User: A binder for the DUF721 domain-containing protein from Coxiellaceae faces a chemical problem: the site mixes greasy helical side chains with lysines, arginines and loop segments. How do we cover the nonpolar surface without stranding charges away from water?

The target is: MQTHDPKSIKQCFQSRSLRLIVQQVRKILAIEKCLNQILPTEIISHYRIVNISQKTLILQLENSALATRVYYLIPHLLEQFTKQKLIGIQKVQCKVCPDFHRVKI

The starting minibinder is: NEEEDEDRFIEMLAILLAKFIKKELKEQGESLSDFDNPQLKEFIRHIVRQIIKENNFHLFIKDEDEFVEMLIGYIREILSQ

The two are predicted to dock like this:
Amino acid sequence: MQTHDPKSIKQCFQSRSLRLIVQQVRKILAIEKCLNQILPTEIISHYRIVNISQKTLILQLENSALATRVYYLIPHLLEQFTKQKLIGIQKVQCKVCPDFHRVKI
Amino acid sequence: NEEEDEDRFIEMLAILLAKFIKKELKEQGESLSDFDNPQLKEFIRHIVRQIIKENNFHLFIKDEDEFVEMLIGYIREILSQ
Repeated sequence: MQTHDPKSIKQCFQSRSLRLIVQQVRKILAIEKCLNQILPTEIISHYRIVNISQKTLILQLENSALATRVYYLIPHLLEQFTKQKLIGIQKVQCKVCPDFHRVKI
Repeated sequence: NEEEDEDRFIEMLAILLAKFIKKELKEQGESLSDFDNPQLKEFIRHIVRQIIKENNFHLFIKDEDEFVEMLIGYIREILSQ
């Protein structure tokens, strides 16, 4: 882009930074598999994982009714994460995504 | 299902890379609205090749052009929010 400063962009993509991103992908996918085994079937296609930050799992839900249902499941989710050795999650936050089907991220 | 797992891994990797690229460009004060040209595609391809080399992803990213287009698509989607 303004690539006449190649040092700063190259530094973004040093192998350490890329390894951290790959680790995050694997962590998110492991949690997704766990959630898909726990959550009611009708919720599975109506949520997505946004991020894991500071031991907080952040979920988007299609609407407020689904977000409320997942909110009351949080203690059970945390118990199952511990049982499956996904101990990097201490908290779950649910957010409603206004344009869930239009926006995938 | 191994094929779905591999496709899901590639999709999630593209999403997280797109968010990372957006964040880094924003911190440098650059706008991605200037990236509607072949220069953006070649820049992204360079990044993809480094990722494949550094992380041995040739087993998962076998269609480099497809991955580049996916990454560009996610960057544009994030910018439209």

Model: We can compare each variant of this three-helix binder with the baseline, the best design so far. All structures and outcomes here are computed, not measured.

User: The binder's Arg8 pairs with target Glu32 and lies against Leu29, its Gln28 hydrogen-bonds to target Ser8, and its Asn55 grazes target Leu18 and Val22. Suppose Arg8His/Gln28His/Asn55Met were introduced. What would happen to binding?

Model: It would probably weaken sharply. No reliable bound arrangement emerges, so the new contacts are unknown. The histidines may fail to reach the old polar partners, but no single mutation can be blamed.

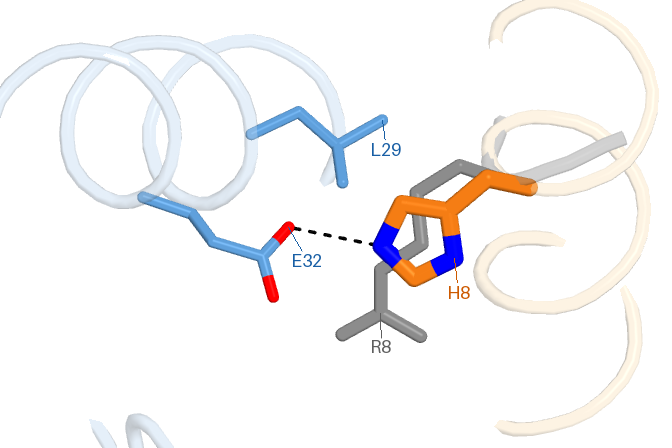
Arg8His near target Leu29 and Glu32, with the old side chain gray, the new one orange and target residues blue. Dashes in these pictures mark polar contacts in a single prediction; a bond that most other predictions lack is treated as absent in the text.

User: Binder Ile15 rests on target Ile105, and binder Glu77 hydrogen-bonds to the backbone of target Lys104. Does Ile15Pro/Glu77Asp reduce affinity?

Model: Yes, predicted affinity drops steeply, and the binder's placement becomes uncertain. Proline may disrupt the first helix, while the shorter aspartate may fall short of the target backbone.

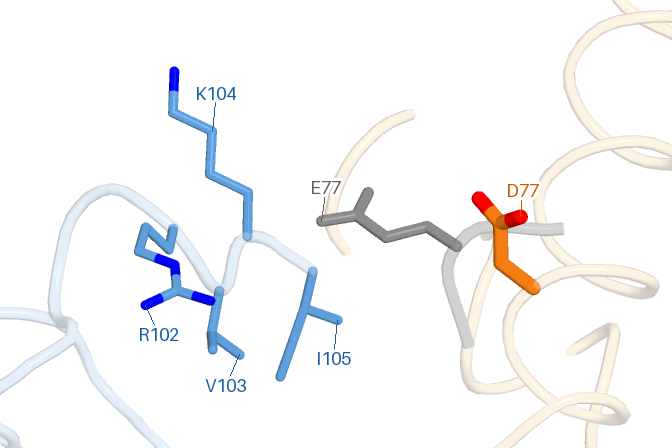
Glu77Asp beside target Arg102 through Ile105.

User: Binder Phe9 covers target Val25 and Leu29, while binder Asn55 skims the interface. Is Phe9Tyr/Asn55Gly predicted to strengthen or weaken binding?

Model: Predicted to weaken it greatly, with no dependable complex to inspect. A hydroxyl may be unwelcome on that nonpolar patch, and glycine could loosen the binder's second helix.

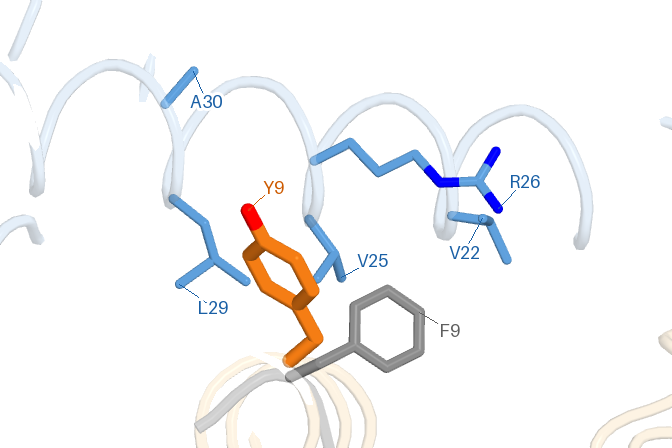
Phe9Tyr overlaid on the earlier pose, near target Val25, Arg26 and Leu29.

User: Binder Leu13 touches target Val25. What's the binding outcome of Leu13Val/Glu77Leu, which also replaces the glutamate bonded to target Lys104?

Model: A large predicted reduction, leaving the docking unresolved. Leucine's side chain cannot hydrogen-bond, and valine is shorter and less suited to helices than leucine, so either mutation could contribute.

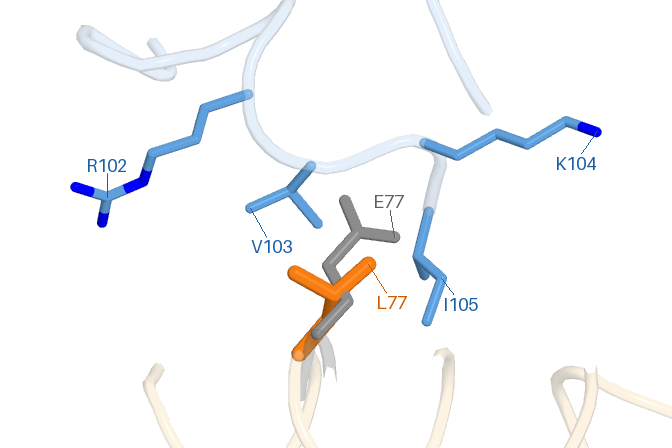
Glu77Leu beside target Val103, Lys104 and Ile105.

User: Lys19, in the binder's first helix, leans on target Ile105. Is binding lower or higher after Lys19Ser?

Model: Much lower, by prediction. Serine finds no lasting contact and the binder shifts: its Ile15 leaves target Ile105, and its Phe20 and Glu24 leave target Cys12. Lysine's long hydrocarbon stem probably helps position the target's tail.

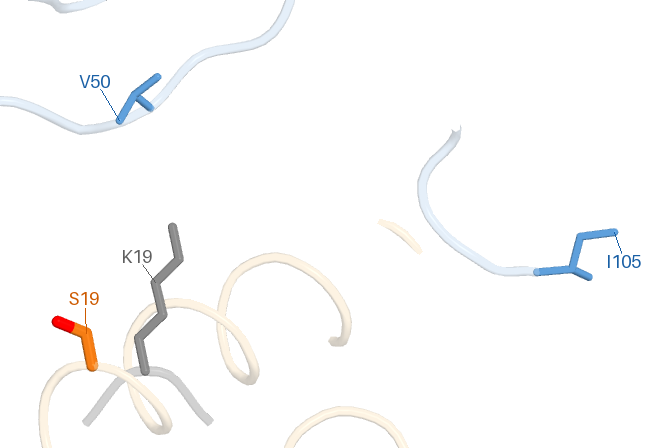
Lys19Ser with target Val50 and Ile105.

User: Binder Ile78 also meets target Ile105, from the third helix. Does Phe9Gly/Ile78Trp, changing both it and the ring over target Val25 and Leu29, cost us anything?

Model: Yes, much of the predicted binding is lost, and no trustworthy pose remains. Glycine removes a whole nonpolar side chain, and tryptophan may crowd the target's tail. The starting design is still the baseline.

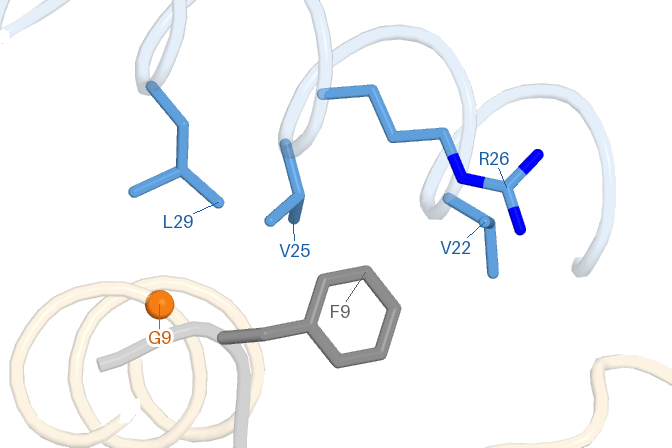
Phe9Gly facing target Val22, Val25, Arg26 and Leu29.

User: Glu54, in the binder's second helix, only brushes target Ser15. Suppose Glu54His were introduced. What would happen?

Model: Binding would likely improve. Histidine settles against target Ser15, perhaps because its ring offers a broader packing surface in this setting. This variant becomes the baseline.

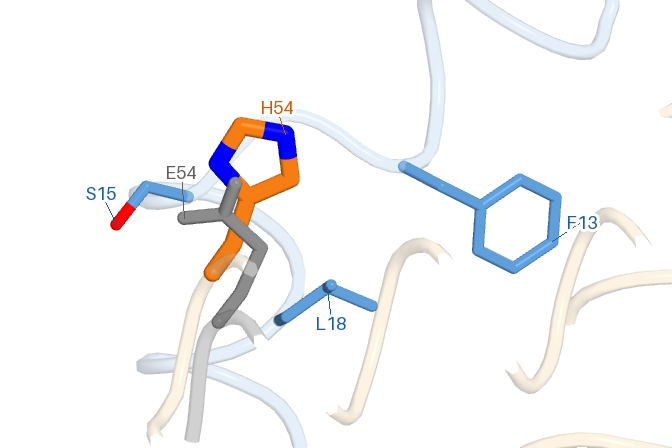
Glu54His near target Phe13, Ser15 and Leu18.

User: Binder His46, Ile51 and Ile78 contact target Lys10, Leu18 and Ile105, respectively. Does His46Phe/Ile51Leu/Ile78Leu reduce affinity?

Model: No, predicted affinity increases. Binder Phe46 stays on target Lys10, Leu51 moves to target Val22, and Leu78 spans target Val103 and Ile105. Binder Ile15 also gains target Val103, while binder Ala18 and Lys22 gain target Ile105. A snugger fit around the tail may help, though the credit cannot be divided. All three mutations join the baseline.

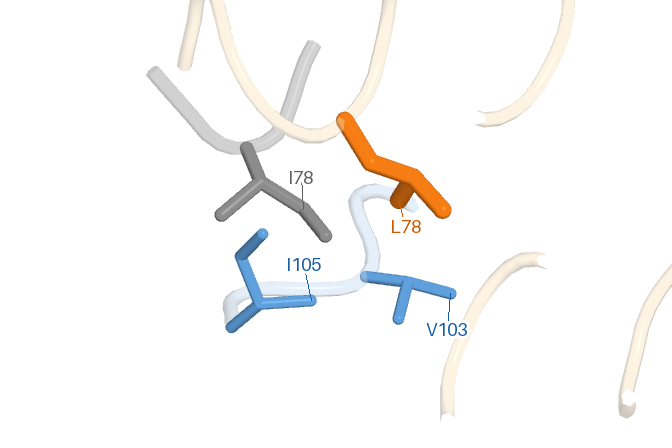
Ile78Leu with target Val103 and Ile105, the old binder overlaid on the new pose.

User: Now binder Ile15 touches target Val103, Leu17 touches target Ile21, and Phe20 sits among target Phe13, Ser17 and Ile21. Is Ile15Val/Leu17Ile/Phe20Tyr predicted to strengthen or weaken binding?

Model: Predicted to weaken it. Tyrosine keeps the ring's contacts and hydrogen-bonds to target Ser17 and the Cys12 backbone. Isoleucine stays on target Ile21 and valine switches to target Ile105, but binder Ala18, Lys19 and Lys22 all lose that tail residue. The new bonds may not repay this rearrangement or the helical cost of beta-branching at binder position 17.

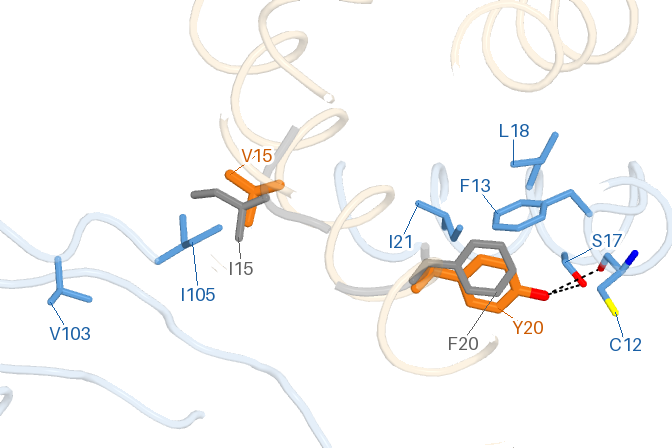
Phe20Tyr and Ile15Val with target Cys12, Phe13, Ser17, Ile21, Val103 and Ile105.

User: Binder Glu24 lies against target Phe13, and Phe57, in a binder loop, against target Val22. What's the outcome of Glu24Lys/Phe57Leu?

Model: A predicted improvement, and both mutations enter the baseline. Lysine keeps target Phe13, while leucine hardly reaches target Val22. Elsewhere contacts are traded: for example, binder Phe9 gains target Arg26, Leu51 gains target Leu18, and Ile15 returns to target Ile105, while binder Leu17 slips off target Ile21. These changes do not clearly explain the gain.

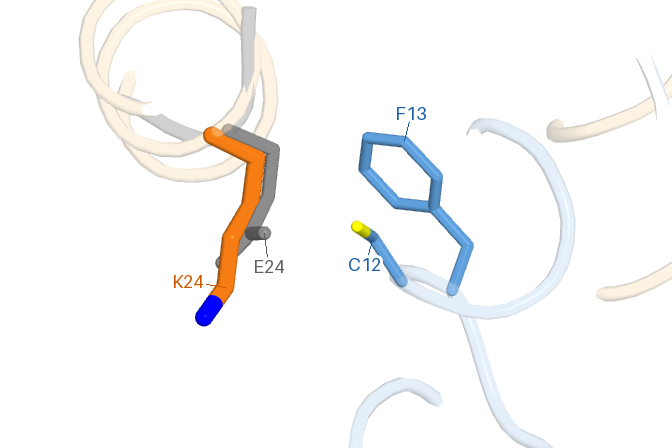
Glu24Lys beside target Cys12 and Phe13.

User: Binder Phe43 covers target Ile9, Lys10 and Phe13, and binder Phe46 shares that lysine. Is binding lower or higher after Phe43Val/Phe46Ile?

Model: Neither; predicted binding is essentially the same. Valine meets target Pro6 and Ile9, and isoleucine keeps target Lys10. Smaller nonpolar groups apparently suffice here, but the baseline stays.

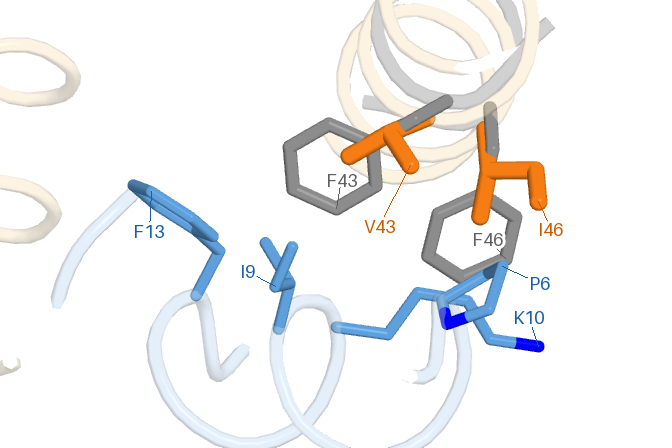
Phe43Val/Phe46Ile with target Pro6, Ile9, Lys10 and Phe13.

User: Binder Arg8 forms a salt bridge with target Glu32, Phe9 spans target Val22, Val25, Arg26 and Leu29, and Phe46 meets target Lys10. Does Arg8Gln/Phe9Leu/Phe46Trp cost us anything?

Model: Yes, a great deal of predicted binding. Glutamine loses the salt bridge, and leucine retains only target Leu29, although tryptophan adds target Phe13. The losses on the binder's first helix plausibly outweigh that addition.

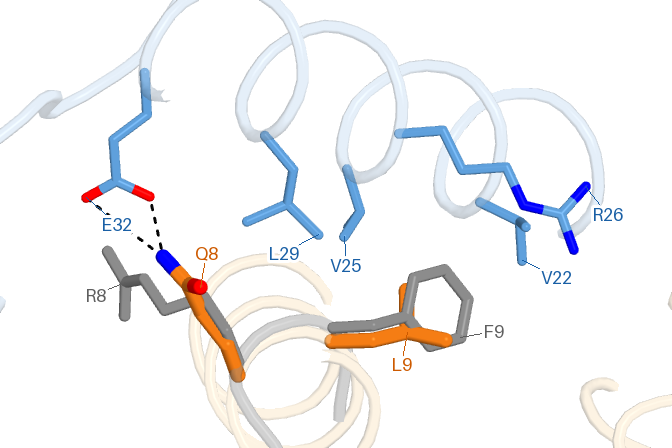
Arg8Gln and Phe9Leu facing target Val22, Val25, Arg26, Leu29 and Glu32.

User: Binder Gln28 now rests on target Cys12. Suppose Gln28Arg were introduced. What would happen to binding?

Model: Probably little change at all. Arginine hydrogen-bonds to target Ser8 and lies along Ser8 and Ile9, seemingly exchanging one edge contact for another of similar worth. The baseline keeps glutamine.

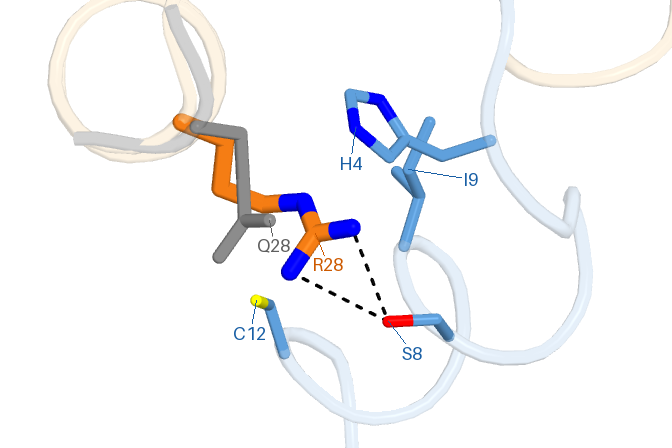
Gln28Arg near target His4, Ser8, Ile9 and Cys12.

User: The binder's own Ile21 presses against target Phe13. Does Ile21Lys reduce affinity?

Model: Yes, modelled affinity falls sharply. Lysine holds no stable target contact, and other first-helix contacts reshuffle, with binder Leu16 losing target Ile28. A charge is probably costly in the nonpolar surroundings of target Phe13.

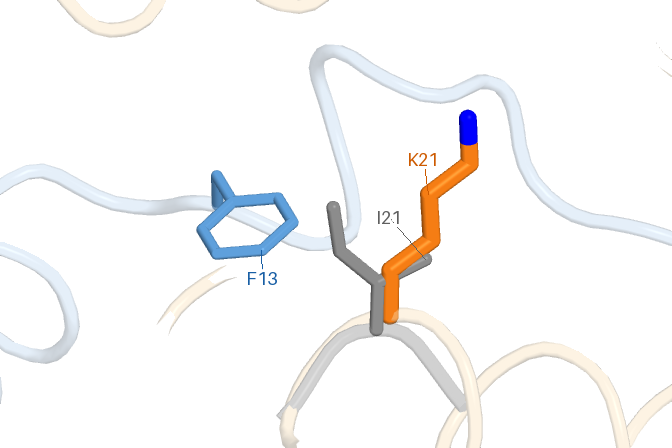
Ile21Lys beside target Phe13.

User: Binder Leu51 sits on target Leu18. Is Leu51Trp predicted to strengthen or weaken binding?

Model: Predicted to weaken it. Tryptophan reaches both target Leu18 and Phe13, but binder Phe20, Lys24 and Phe43 all lose that phenylalanine. The bulky indole seems to win its contact by displacing others.

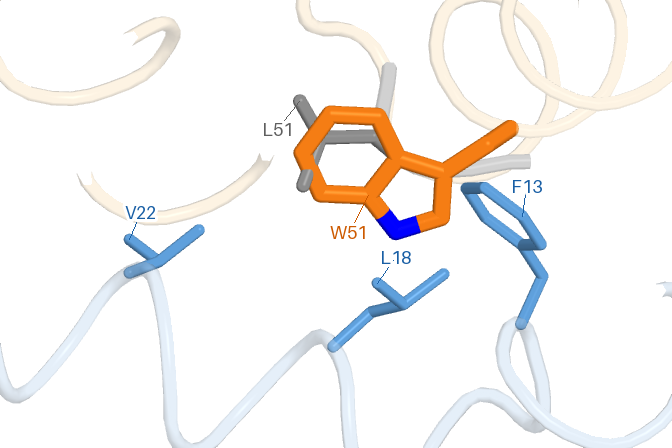
Leu51Trp with target Phe13, Leu18 and Val22.

User: Binder Gln28 meets target Cys12, Gln50 grazes target Leu18, and His54 rests on target Ser15. What's the outcome of Gln28Arg/Gln50Lys/His54Glu?

Model: No meaningful predicted shift, so the baseline stands. Arginine again bonds to target Ser8, lysine lies along target Gln14 and Leu18, and glutamate now packs against and hydrogen-bonds to target Ser15. Since Gln28Arg alone is neutral, the new lysine or glutamate's closer contact may offset giving up histidine.

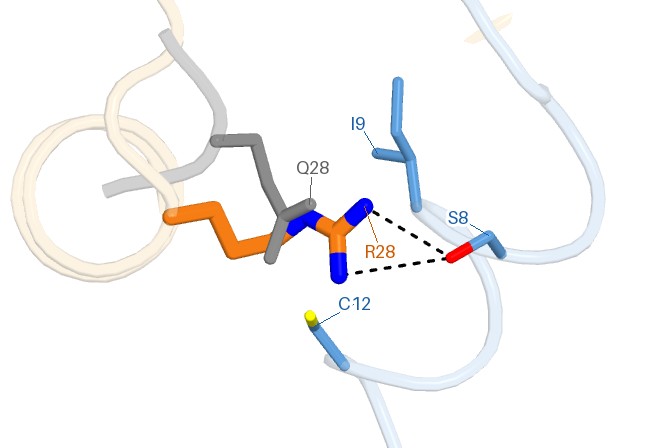
Gln28Arg with target Ser8, Ile9 and Cys12.

User: Is binding lower or higher after Phe43Ile, which replaces the binder's ring over target Ile9, Lys10 and Phe13?

Model: Neither; it is computed to be about the same. Isoleucine keeps only target Ile9, while binder Gln81 gains a hydrogen bond to the backbone of target Ile105. The ring again looks dispensable, and the baseline is unchanged.

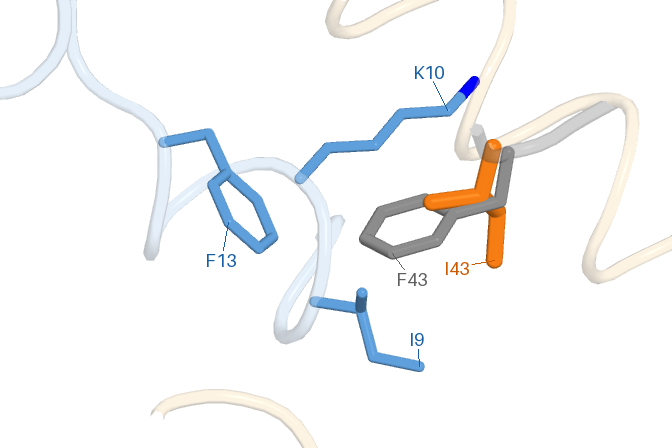
Phe43Ile near target Ile9, Lys10 and Phe13.

User: Binder Met12 nestles among target Val25, Ile28 and Leu29, and binder Asn55 now touches target Arg19 and Val22. Does Met12Phe/Asn55Trp cost us anything?

Model: Yes, the predicted loss is large. Phenylalanine trades target Leu29 for the charged Glu32, and tryptophan keeps only target Val22. A rigid ring may fit worse than flexible methionine, though the tryptophan could also be responsible.

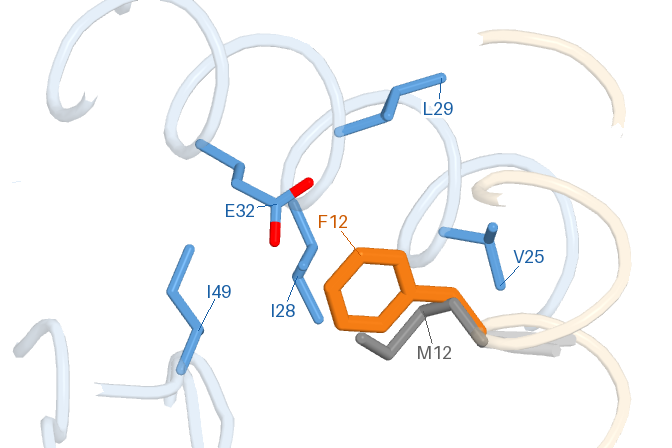
Met12Phe among target Val25, Ile28, Leu29 and Glu32.

User: Binder Arg8 pairs with target Glu32, Met12 occupies that same nonpolar patch, and Leu17 skims target Leu18 and Ile21. Suppose Arg8His/Met12Tyr/Leu17Val were introduced. What would happen?

Model: Binding would probably weaken. Histidine and tyrosine both hydrogen-bond to target Glu32. Tyrosine also keeps methionine's contacts, reaches target Arg48 and bonds to the target's Ile49 backbone, while valine stays marginal. However, the salt bridge disappears, binder Ile15 loses target Ile105, and binder Leu16 loses target Ile28. Those losses may outweigh the added bonds.

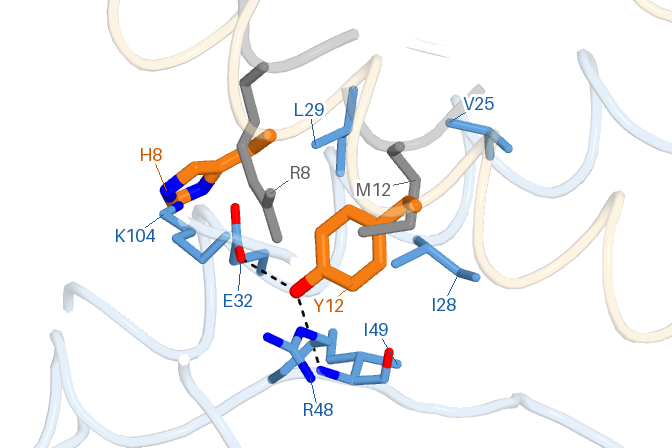
Met12Tyr and Arg8His with target Ile28, Leu29, Glu32, Arg48 and Ile49.

User: Which design comes out best overall?

Model: The baseline carrying Glu24Lys/His46Phe/Ile51Leu/Glu54His/Phe57Leu/Ile78Leu. It is predicted to bind far better than the start, with a confidently modelled interface.

Its sequence is: NEEEDEDRFIEMLAILLAKFIKKKLKEQGESLSDFDNPQLKEFIRFIVRQLIKHNNLHLFIKDEDEFVEMLIGYIRELLSQ

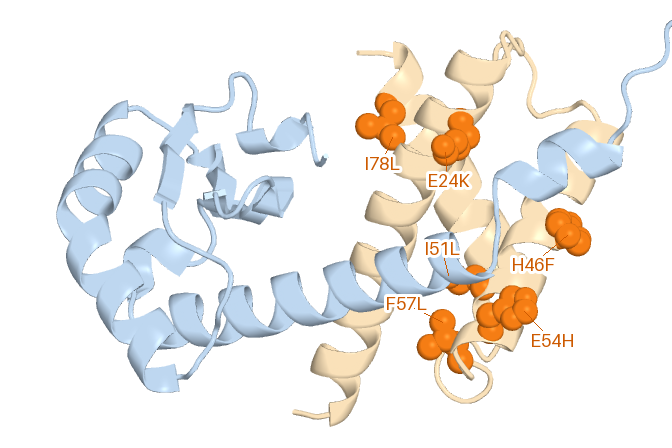
The whole final complex, with the target pale blue, the binder pale orange and side chains that differ from the start as orange spheres.

User: What does this target want from a binder?

Model: The predictions favor a long nonpolar face with closely fitted side chains. Binder Phe9, Met12, Leu13 and Leu16 cover the target helix around Val25, Ile28 and Leu29, with binder Arg8 pairing with target Glu32 at the edge. Every variant replacing binder Arg8, Phe9 or Met12 fares worse, though always with other mutations present.

Around target Phe13, binder Phe20, Ile21 and Ile47 supply hydrophobic packing, with binder Leu51 nearby on target Leu18. Single mutations argue for keeping binder position 21 nonpolar and position 51 moderate in size.

At the target's tail, the predictions favor holding Ile105 with binder Ile15, Tyr74 and an aliphatic residue at 78, while binder Glu77 bonds to the backbone of target Lys104. Lysine at binder position 19 is strongly preferred to serine in the starting design, although it is not among the final design's main contacts.

There is more freedom at binder position 28, which accepts glutamine or arginine, and at 43 and 46, which accept smaller hydrophobics. Histidine at binder position 54 helps on its own, though glutamate can match it alongside other mutations.

The predictions discourage lysine at binder position 21 and tryptophan at 51 and, less directly, proline or glycine within the helices. They also give no reason to pursue extra hydrogen bonds at the expense of existing packing.